Target, a T9SS type A sorting domain-containing protein from Nitrosopumilales: MRSRSAVIEAQFDNDKLILSGAVYKTLSFSEDLFIDIFDQRGNLVNEVALKDGASGHFSKVISQPFSPGVYVAQLEYHDLIVTDFFSVN

Starting binder, a 118-residue nanobody: EVQLVESGGGLVQPGGSLRLSCAASDYTFSTYILGWYRQAPGKGREFVAAINYDGSTGYADSVKGRFTISRDNSKNTVYLQMNSLRAEDTAVYYCAALLLRRRADFYWGQGTQVTVSS

The two are predicted to dock like this:
């Protein structure tokens, strides 16, 4: 069974994007983590910093307008890459 | 450079099914998000479906419940099963390999025509 170093979940509900998950890999506190939001054409439409960079659970609520469509939320840090898709109706 | 080759397009009646395949030449296949886009005459290229290496998927609302994306990393191939086809699904379908790092890098196939007509 493969272990993951992180997981991310993206849900869009009531005009808010809820980003949640966990980072299990030990990270340097001197570096921020970023969650990038791409639209279905590949444009970067937002970038959310997890300023404390520590391993553990996180939850962020993003209240911004999104056009209808499918999006990708991606957490990337060095060789750590995890994604989830969400839809805006 | 990733080389992508689509196949499986054709003419089908409304309500019919087709299965598209896309073979990739790059041995790093497992590191890409793979997807399908389509372009109807006179329109822009639009997203259809995508699948991550861990099997998570995303679909355009217009195809949810009718289309299924899948990948077989042992064959470097991504598939699109298209059921309950409608005239509005008529388009050239493009396979795409995506690397998302602050900006998107897209690699495209040549396209395969799908025509849904009675």
């Amino acid at each position: 069974m493969r272990s993951r170093s992180a997981v991310i979940e993206a849900q869009f509900d009531n005009d808010k994007l809820i980003l949640s998950g966990a980072v299990y890999k030990t990270l340097s506190f001197s570096e921020d983590l970023f969650i990038d939001i791409f639209d279905q054409r590949g444009n970067l439409v937002n970038e959310v910093a997890l300023k404390d960079g520590a391993s553990g659970h996180f939850s962020k609520v993003i209240s911004q307008p999104f056009s209808p469509g499918v999006y990708v939320a991606q957490l990337e840090y060095h060789d750590l890459i995890v994604t989830d898709f969400f839809s805006v109706n | 450079e990733v080389q992508l080759v689509e196949s499986g397009g054709g003419l089908v009646q409304p309500g019919g099914s087709l299965r598209l395949s896309c073979a990739a030449s790059d041995y790093t296949f497992s590191t890409y998000i793979l997807g399908w886009y389509r372009q109807a005459p006179g329109k822009g290229r639009e997203f259809v479906a995508a699948i991550n290496y861990d099997g998570s998927t995303g679909y355009a609302d217009s195809v949810k419940g009718r289309f299924t994306i899948s990948r077989d990393n042992s064959k470097n191939t991504v598939y699109l099963q298209m059921n309950s086809l409608r005239a509005e699904d008529t388009a050239v379908y493009y396979c795409a390999a995506l690397l998302l790092r602050r900006r998107a890098d897209f690699y495209w196939g040549q396209g395969t025509q799908v025509t849904v007509s009675s």

The site lay across a set of target strands, where F38, V70, V72, I81 and F85 offered nonpolar surface among polar residues such as D36, Q74, E76, T83, D84 and S87. A neighbouring loop contributed Q40, R41 and G42. All structures here were computed, and every statement about binding is a prediction of interface quality that no experiment has tested. Residues are numbered sequentially along each chain, not by an antibody scheme.

In the starting model, the nanobody's CDR3 placed L100 against target F38 and V72, and A104 and F106 against the loop. Its R101 and R102 formed salt bridges with target E76 and E47. From CDR2, A50 rested on target F85, N52 hydrogen-bonded to T83, and D54 paired with R4. The framework also took part: Y37 and F47 met target Q40, F47 also touched V70, and K64 hydrogen-bonded to S87. Each trial made a substitution in the current lead, initially this starting design, and was judged against it.

## Trial 1: T31D

Binder T31, in CDR1, had no steady contact with the target. Replacing it with aspartate was predicted to weaken binding, and the variant could not be placed on the target with confidence. The substitution added a negative charge but removed no interaction with the target, so the contacts do not explain the loss.

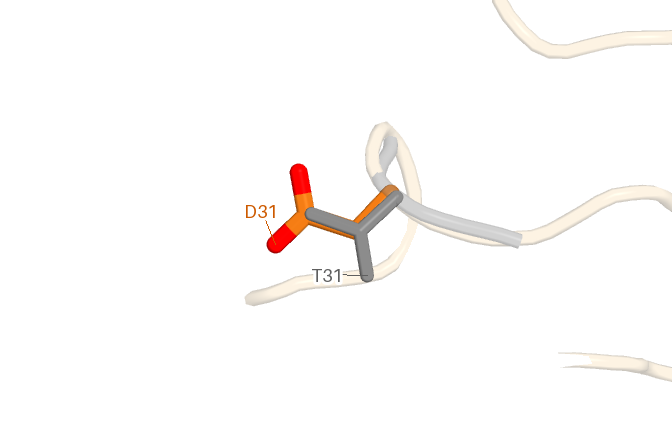
T31D is overlaid on the earlier design's pose, with the old side chain gray and the new one orange; target residues, blue in these close-ups, are too distant to appear. In every panel, a dashed line is a polar contact in that particular model; the description keeps to bonds found in a majority of the models.

## Trial 2: R101N

In CDR3, R101 lay against target E76 and formed a salt bridge with it. With asparagine there, the nanobody was less likely to bind, by the model, and no reliable pose emerged. Asparagine is shorter than arginine and uncharged, so loss of the ion pair is the likely cause.

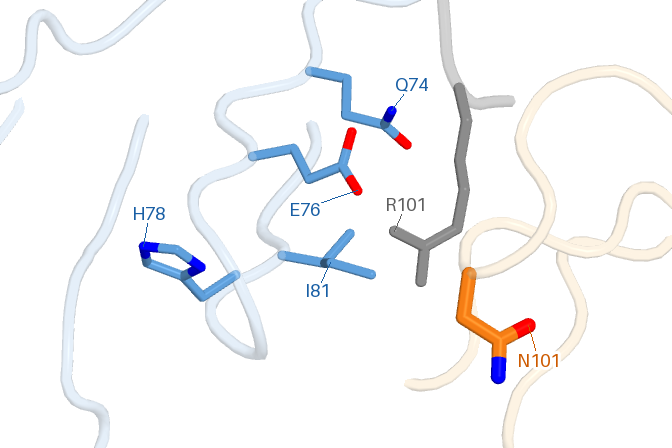
R101N is overlaid on the earlier design's pose, with target Q74, E76, H78 and I81.

## Trial 3: D54A

D54, in CDR2, leaned on target R4 near the N-terminus and made a salt bridge to it. Trimming it to alanine brought a large predicted gain, and the variant became the current lead.

A54 had no steady target contact, but the interface changed elsewhere. Binder I33 now packed against target V72 and binder S56 against F85, while the hydrogen bond from binder K64 to target S87 disappeared. One reading is that the pairing with R4 had held the nanobody in a less favorable position, and that releasing it let the CDRs settle onto the nonpolar strand surface. A salt bridge has to repay the cost of stripping water from its charges, so its presence alone does not show that it helps.

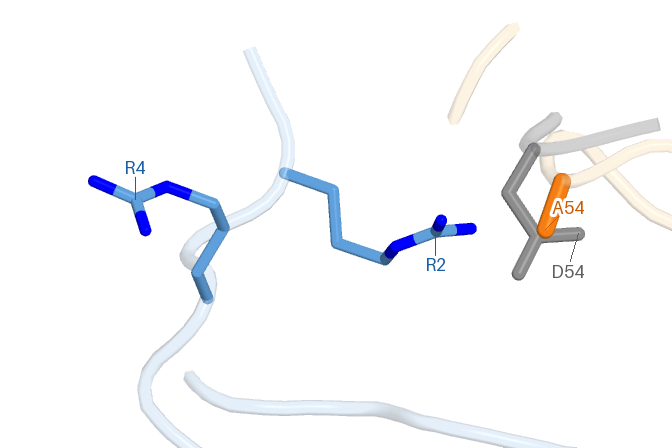
D54A is shown with target R2 and R4.

## Trial 4: G58A

G58, in CDR2, only grazed target V70 and F85. Adding a methyl group with G58A left predicted affinity about the same. A58 did pack against both residues, so there appeared to be room for it, but the extra contact brought no evident benefit. The current lead kept glycine.

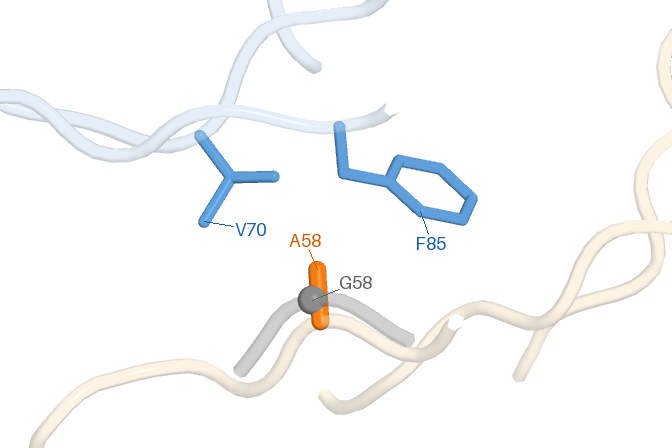
G58A is shown with target V70 and F85.

## Trial 5: T31D

T31D was tried again, now alongside A54, in a design where T31 still had no steady target contact. This time the model saw essentially no change in binding, and the substitution was not kept. D31 formed no lasting contact either. The contrast with trial 1 suggests that the effect of a substitution can depend on the rest of the design, even outside the interface.

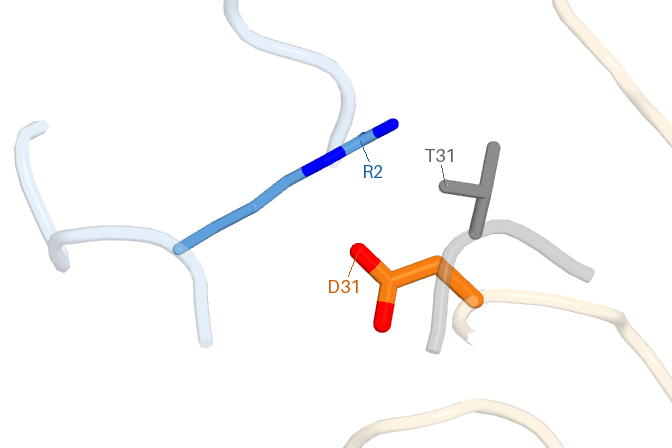
T31D is shown with target R2.

## Trial 6: Y53R

Y53 sat in CDR2 without consistently touching the target. Predicted affinity decreased sharply when it became arginine. R53 packed against target M1, at the start of an N-terminal stretch that also carries R2 and R4. A positive charge may be unwelcome near those arginines, or the tyrosine ring may have supported the shape of CDR2; the contacts cannot distinguish these possibilities.

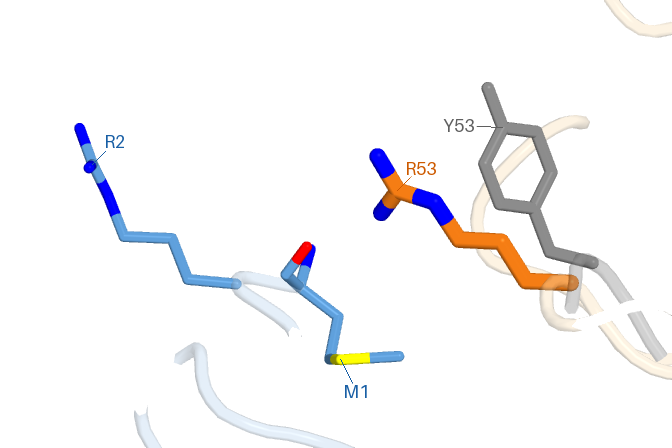
Y53R is shown with target M1 and R2.

## Trial 7: L98I

L98, near the start of CDR3, also lacked a steady target contact. Exchanging it for its isomer isoleucine was predicted to strengthen binding, and I98 joined A54 in the current lead. The new residue stayed clear of the target, so no direct contact accounts for the gain. Isoleucine branches closer to the backbone and favors extended conformations, which might have steadied the loop that presents L100 and R101.

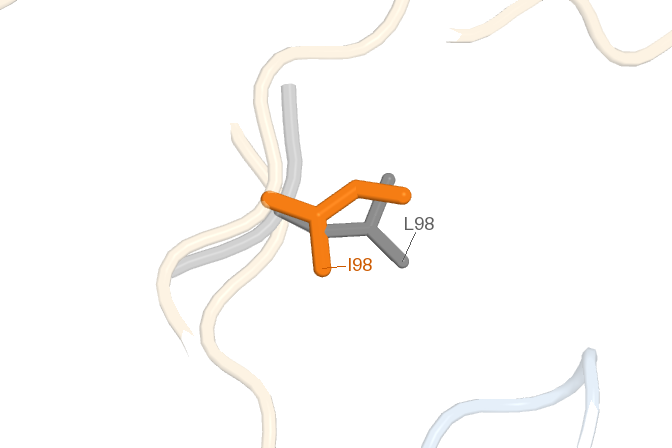
L98I is shown with no target residue near enough to draw.

## Trial 8: A104V

A104, in CDR3, rested against G42 in the target's loop. Enlarging it to valine gave a predicted loss. V104 kept the contact with G42 and also reached target F38, yet the added nonpolar contact did not pay off. Glycine has no side chain, so a partner comes close to the loop's backbone, and a bulkier residue may have disturbed that close fit.

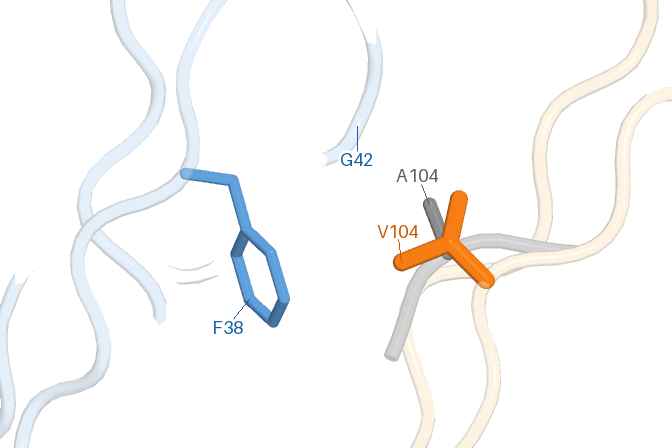
A104V is shown with target F38 and G42.

## Trial 9: A104F

The same alanine, still against target G42, was next replaced by phenylalanine. This variant was also less likely to bind than the current lead, by the model. F104 packed on target R41 and G42, the residues that binder F106 already covered. Since both a branched side chain and an aromatic one fared worse, small size seems to be what suited this position, and A104 stayed.

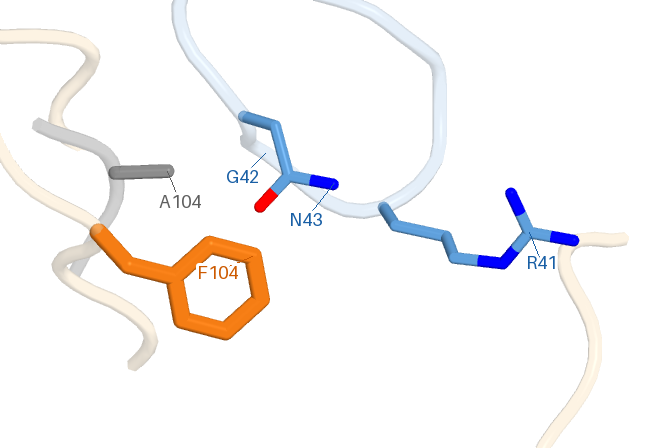
A104F is shown with target R41, G42 and N43.

## Trial 10: S56R

In the current lead, S56 of CDR2 hydrogen-bonded to target D84 and lay against F85. S56R made no appreciable difference to predicted binding. The arginine kept the contact with F85 and replaced the hydrogen bond with a salt bridge to D84. The charge pair may have been offset by the cost of desolvating and ordering a long, flexible side chain. Serine was retained.

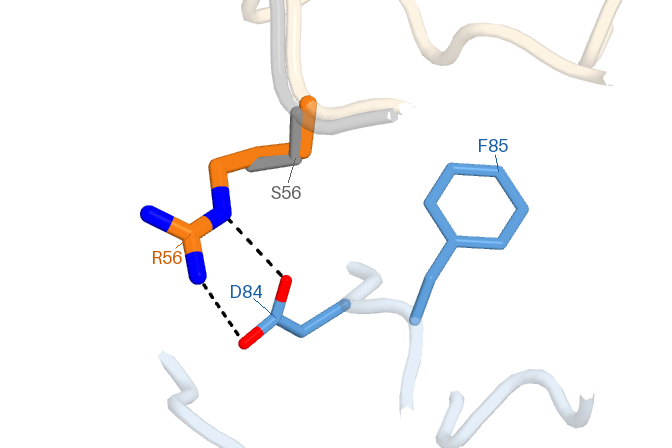
S56R is shown with target D84 and F85.

## Trial 11: G58L

Binder G58, with its slight touch on target V70 and F85, was changed to leucine. The result was a large predicted loss, with no convincing placement of the nanobody. Leucine would ordinarily suit such nonpolar neighbours, but a space that tolerated alanine was probably too shallow for it.

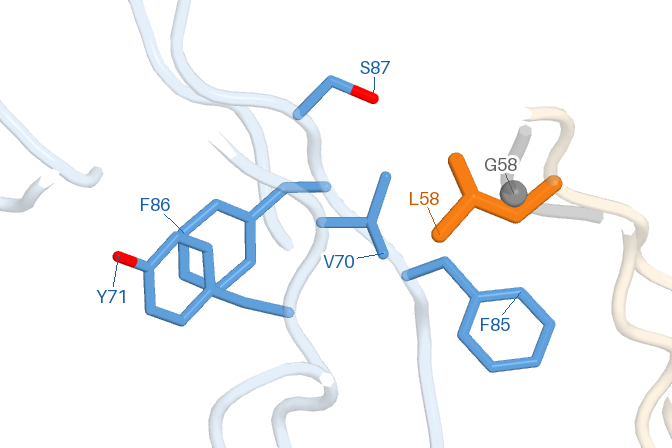
G58L is shown with target V70, Y71, F85, F86 and S87.

## Trial 12: G58F

Phenylalanine was then tried in place of the same glycine at the edge of target V70 and F85. Predicted affinity decreased steeply, and the model again failed to settle on a pose. The series at position 58 points to a size limit: glycine and alanine fitted, whereas larger side chains likely kept CDR2 from lying close to the strands.

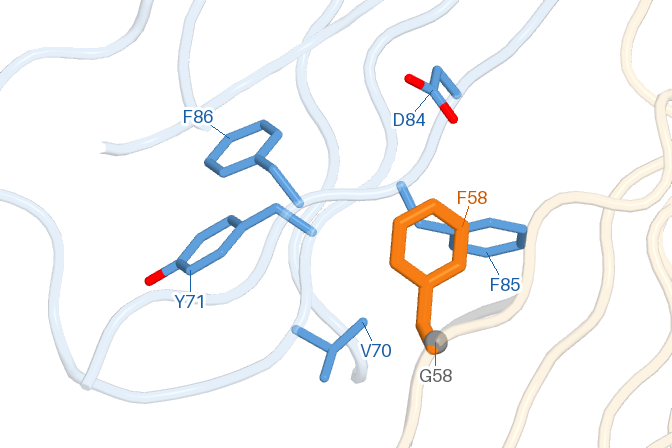
G58F is overlaid on the earlier design's pose, with target V70, Y71, D84, F85 and F86.

## Trial 13: N52Q

N52, in CDR2, hydrogen-bonded to both the backbone and the side chain of target T83, and packed against F85. Lengthening it to glutamine was predicted to weaken binding greatly. Q52 kept the backbone hydrogen bond and the contact with F85 but lost the bond to the threonine side chain. Both residues end in an amide, so the extra methylene probably carried that group out of position. A chemically conservative substitution can be costly where the geometry is exact.

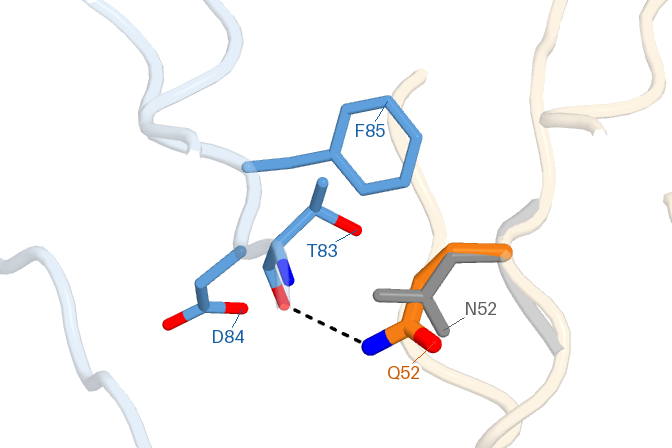
N52Q is shown with target T83, D84 and F85.

## Trial 14: D105Y

D105 lay in CDR3 between A104 and F106, with no steady target contact of its own. Tyrosine at this position increased predicted affinity, and the variant carrying A54, I98 and Y105 became the current lead. Y105 did not engage the target either, leaving the gain unexplained by contacts. Removing a negative charge or adding a ring may have changed how CDR3 held its shape.

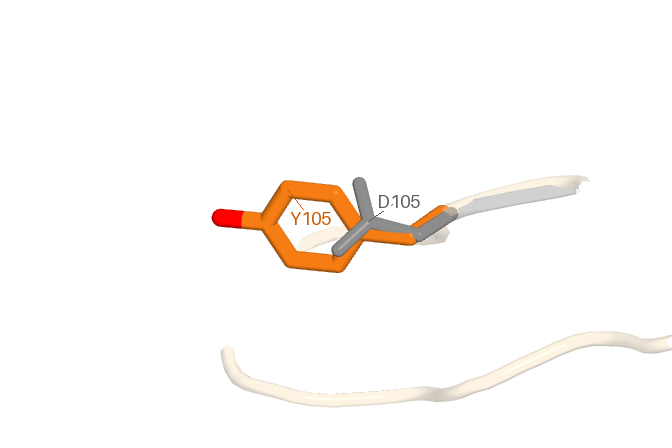
D105Y is shown with no target residue near enough to draw.

## Trial 15: R102P

In the current lead, R102 of CDR3 only brushed target D36, F38 and L44. Proline in its place produced a predicted loss, so arginine stayed. P102 had no steady target contact. Binder R101 gained packing against target E76, but the backbone hydrogen bond from binder L100 to target Q74 was lost. Proline restricts the backbone, and it may have bent the loop enough to break that nearby bond.

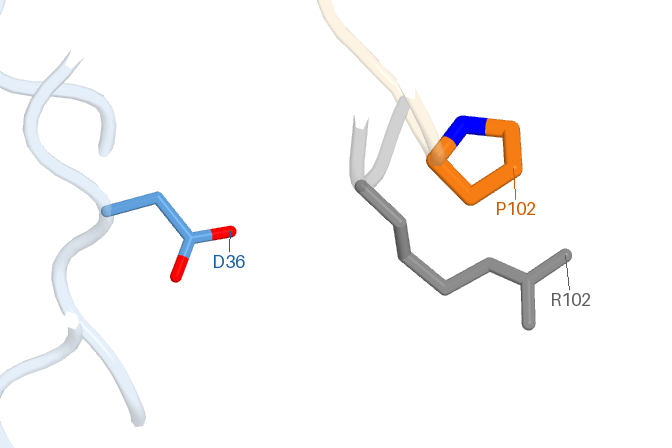
R102P is shown with target D36.

## Trial 16: N52K

Binder N52, still hydrogen-bonded to target T83 and packed against F85, was changed to lysine. The model rated this variant far less likely to bind and gave it no trustworthy pose. Lysine is long and charged, and its side chain can donate hydrogen bonds but cannot accept them. Together with N52Q, this suggests that the position needed the short reach of asparagine's amide.

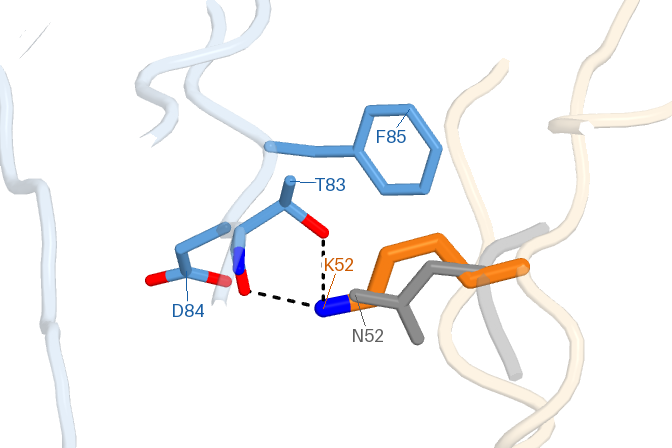
N52K is shown with target T83, D84 and F85.

## The resulting design

The best design overall was the one from trial 14, carrying D54A, L98I and D105Y. Its interface was modelled with confidence, and its predicted binding was far stronger than that of the starting design. None of the substituted residues made a steady contact with the target, so their benefits were probably indirect.

Final sequence: EVQLVESGGGLVQPGGSLRLSCAASDYTFSTYILGWYRQAPGKGREFVAAINYAGSTGYADSVKGRFTISRDNSKNTVYLQMNSLRAEDTAVYYCAAILLRRRAYFYWGQGTQVTVSS

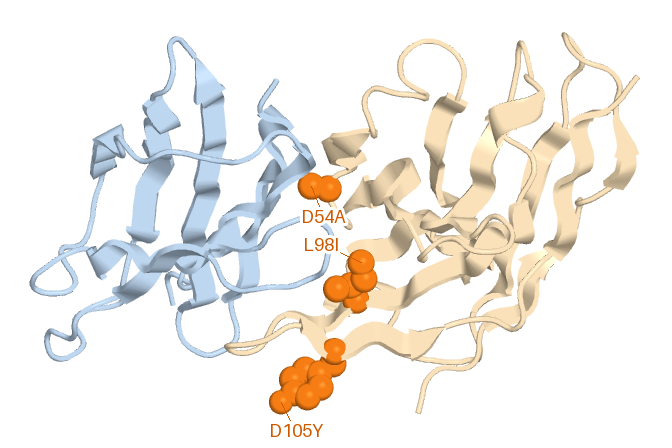
The final complex is shown with the target pale blue, the binder pale orange, and the side chains that differ from the start as orange spheres.

## What this target wants from a binder

The predictions favor nonpolar side chains lying close against the target's strands. In the final model, binder I33 covered target V72 and F85, A50 and small, polar S56 also met F85, and L100 covered F38, V72 and Q74. At the target's loop, F106 lay on R41 and G42, and framework Y37 hydrogen-bonded to the backbone of Q40, while F47 packed on Q40 and V70. Apart from S56, these binder residues were never varied, so their roles rest on the modelled contacts alone.

Among the positions tested, the predictions favor asparagine at 52 to hydrogen-bond with target T83, arginine at 101 to pair with E76, and a CDR3 backbone that lets L100 bond to Q74. They favor small residues at close approaches, with glycine or alanine at 58 and alanine at 104, while 56 accepted either serine or arginine. Off the contact surface, they favor alanine at 54, isoleucine at 98 and tyrosine at 105.

The model argues against bulk at 58 or 104, longer side chains at 52, proline at 102, arginine at 53, and an aspartate at 54 pairing with target R4. Added contacts and salt bridges did not in themselves raise predicted affinity; what the predictions favor is a close fit on the strands that preserves the polar interactions with T83, Q74 and E76.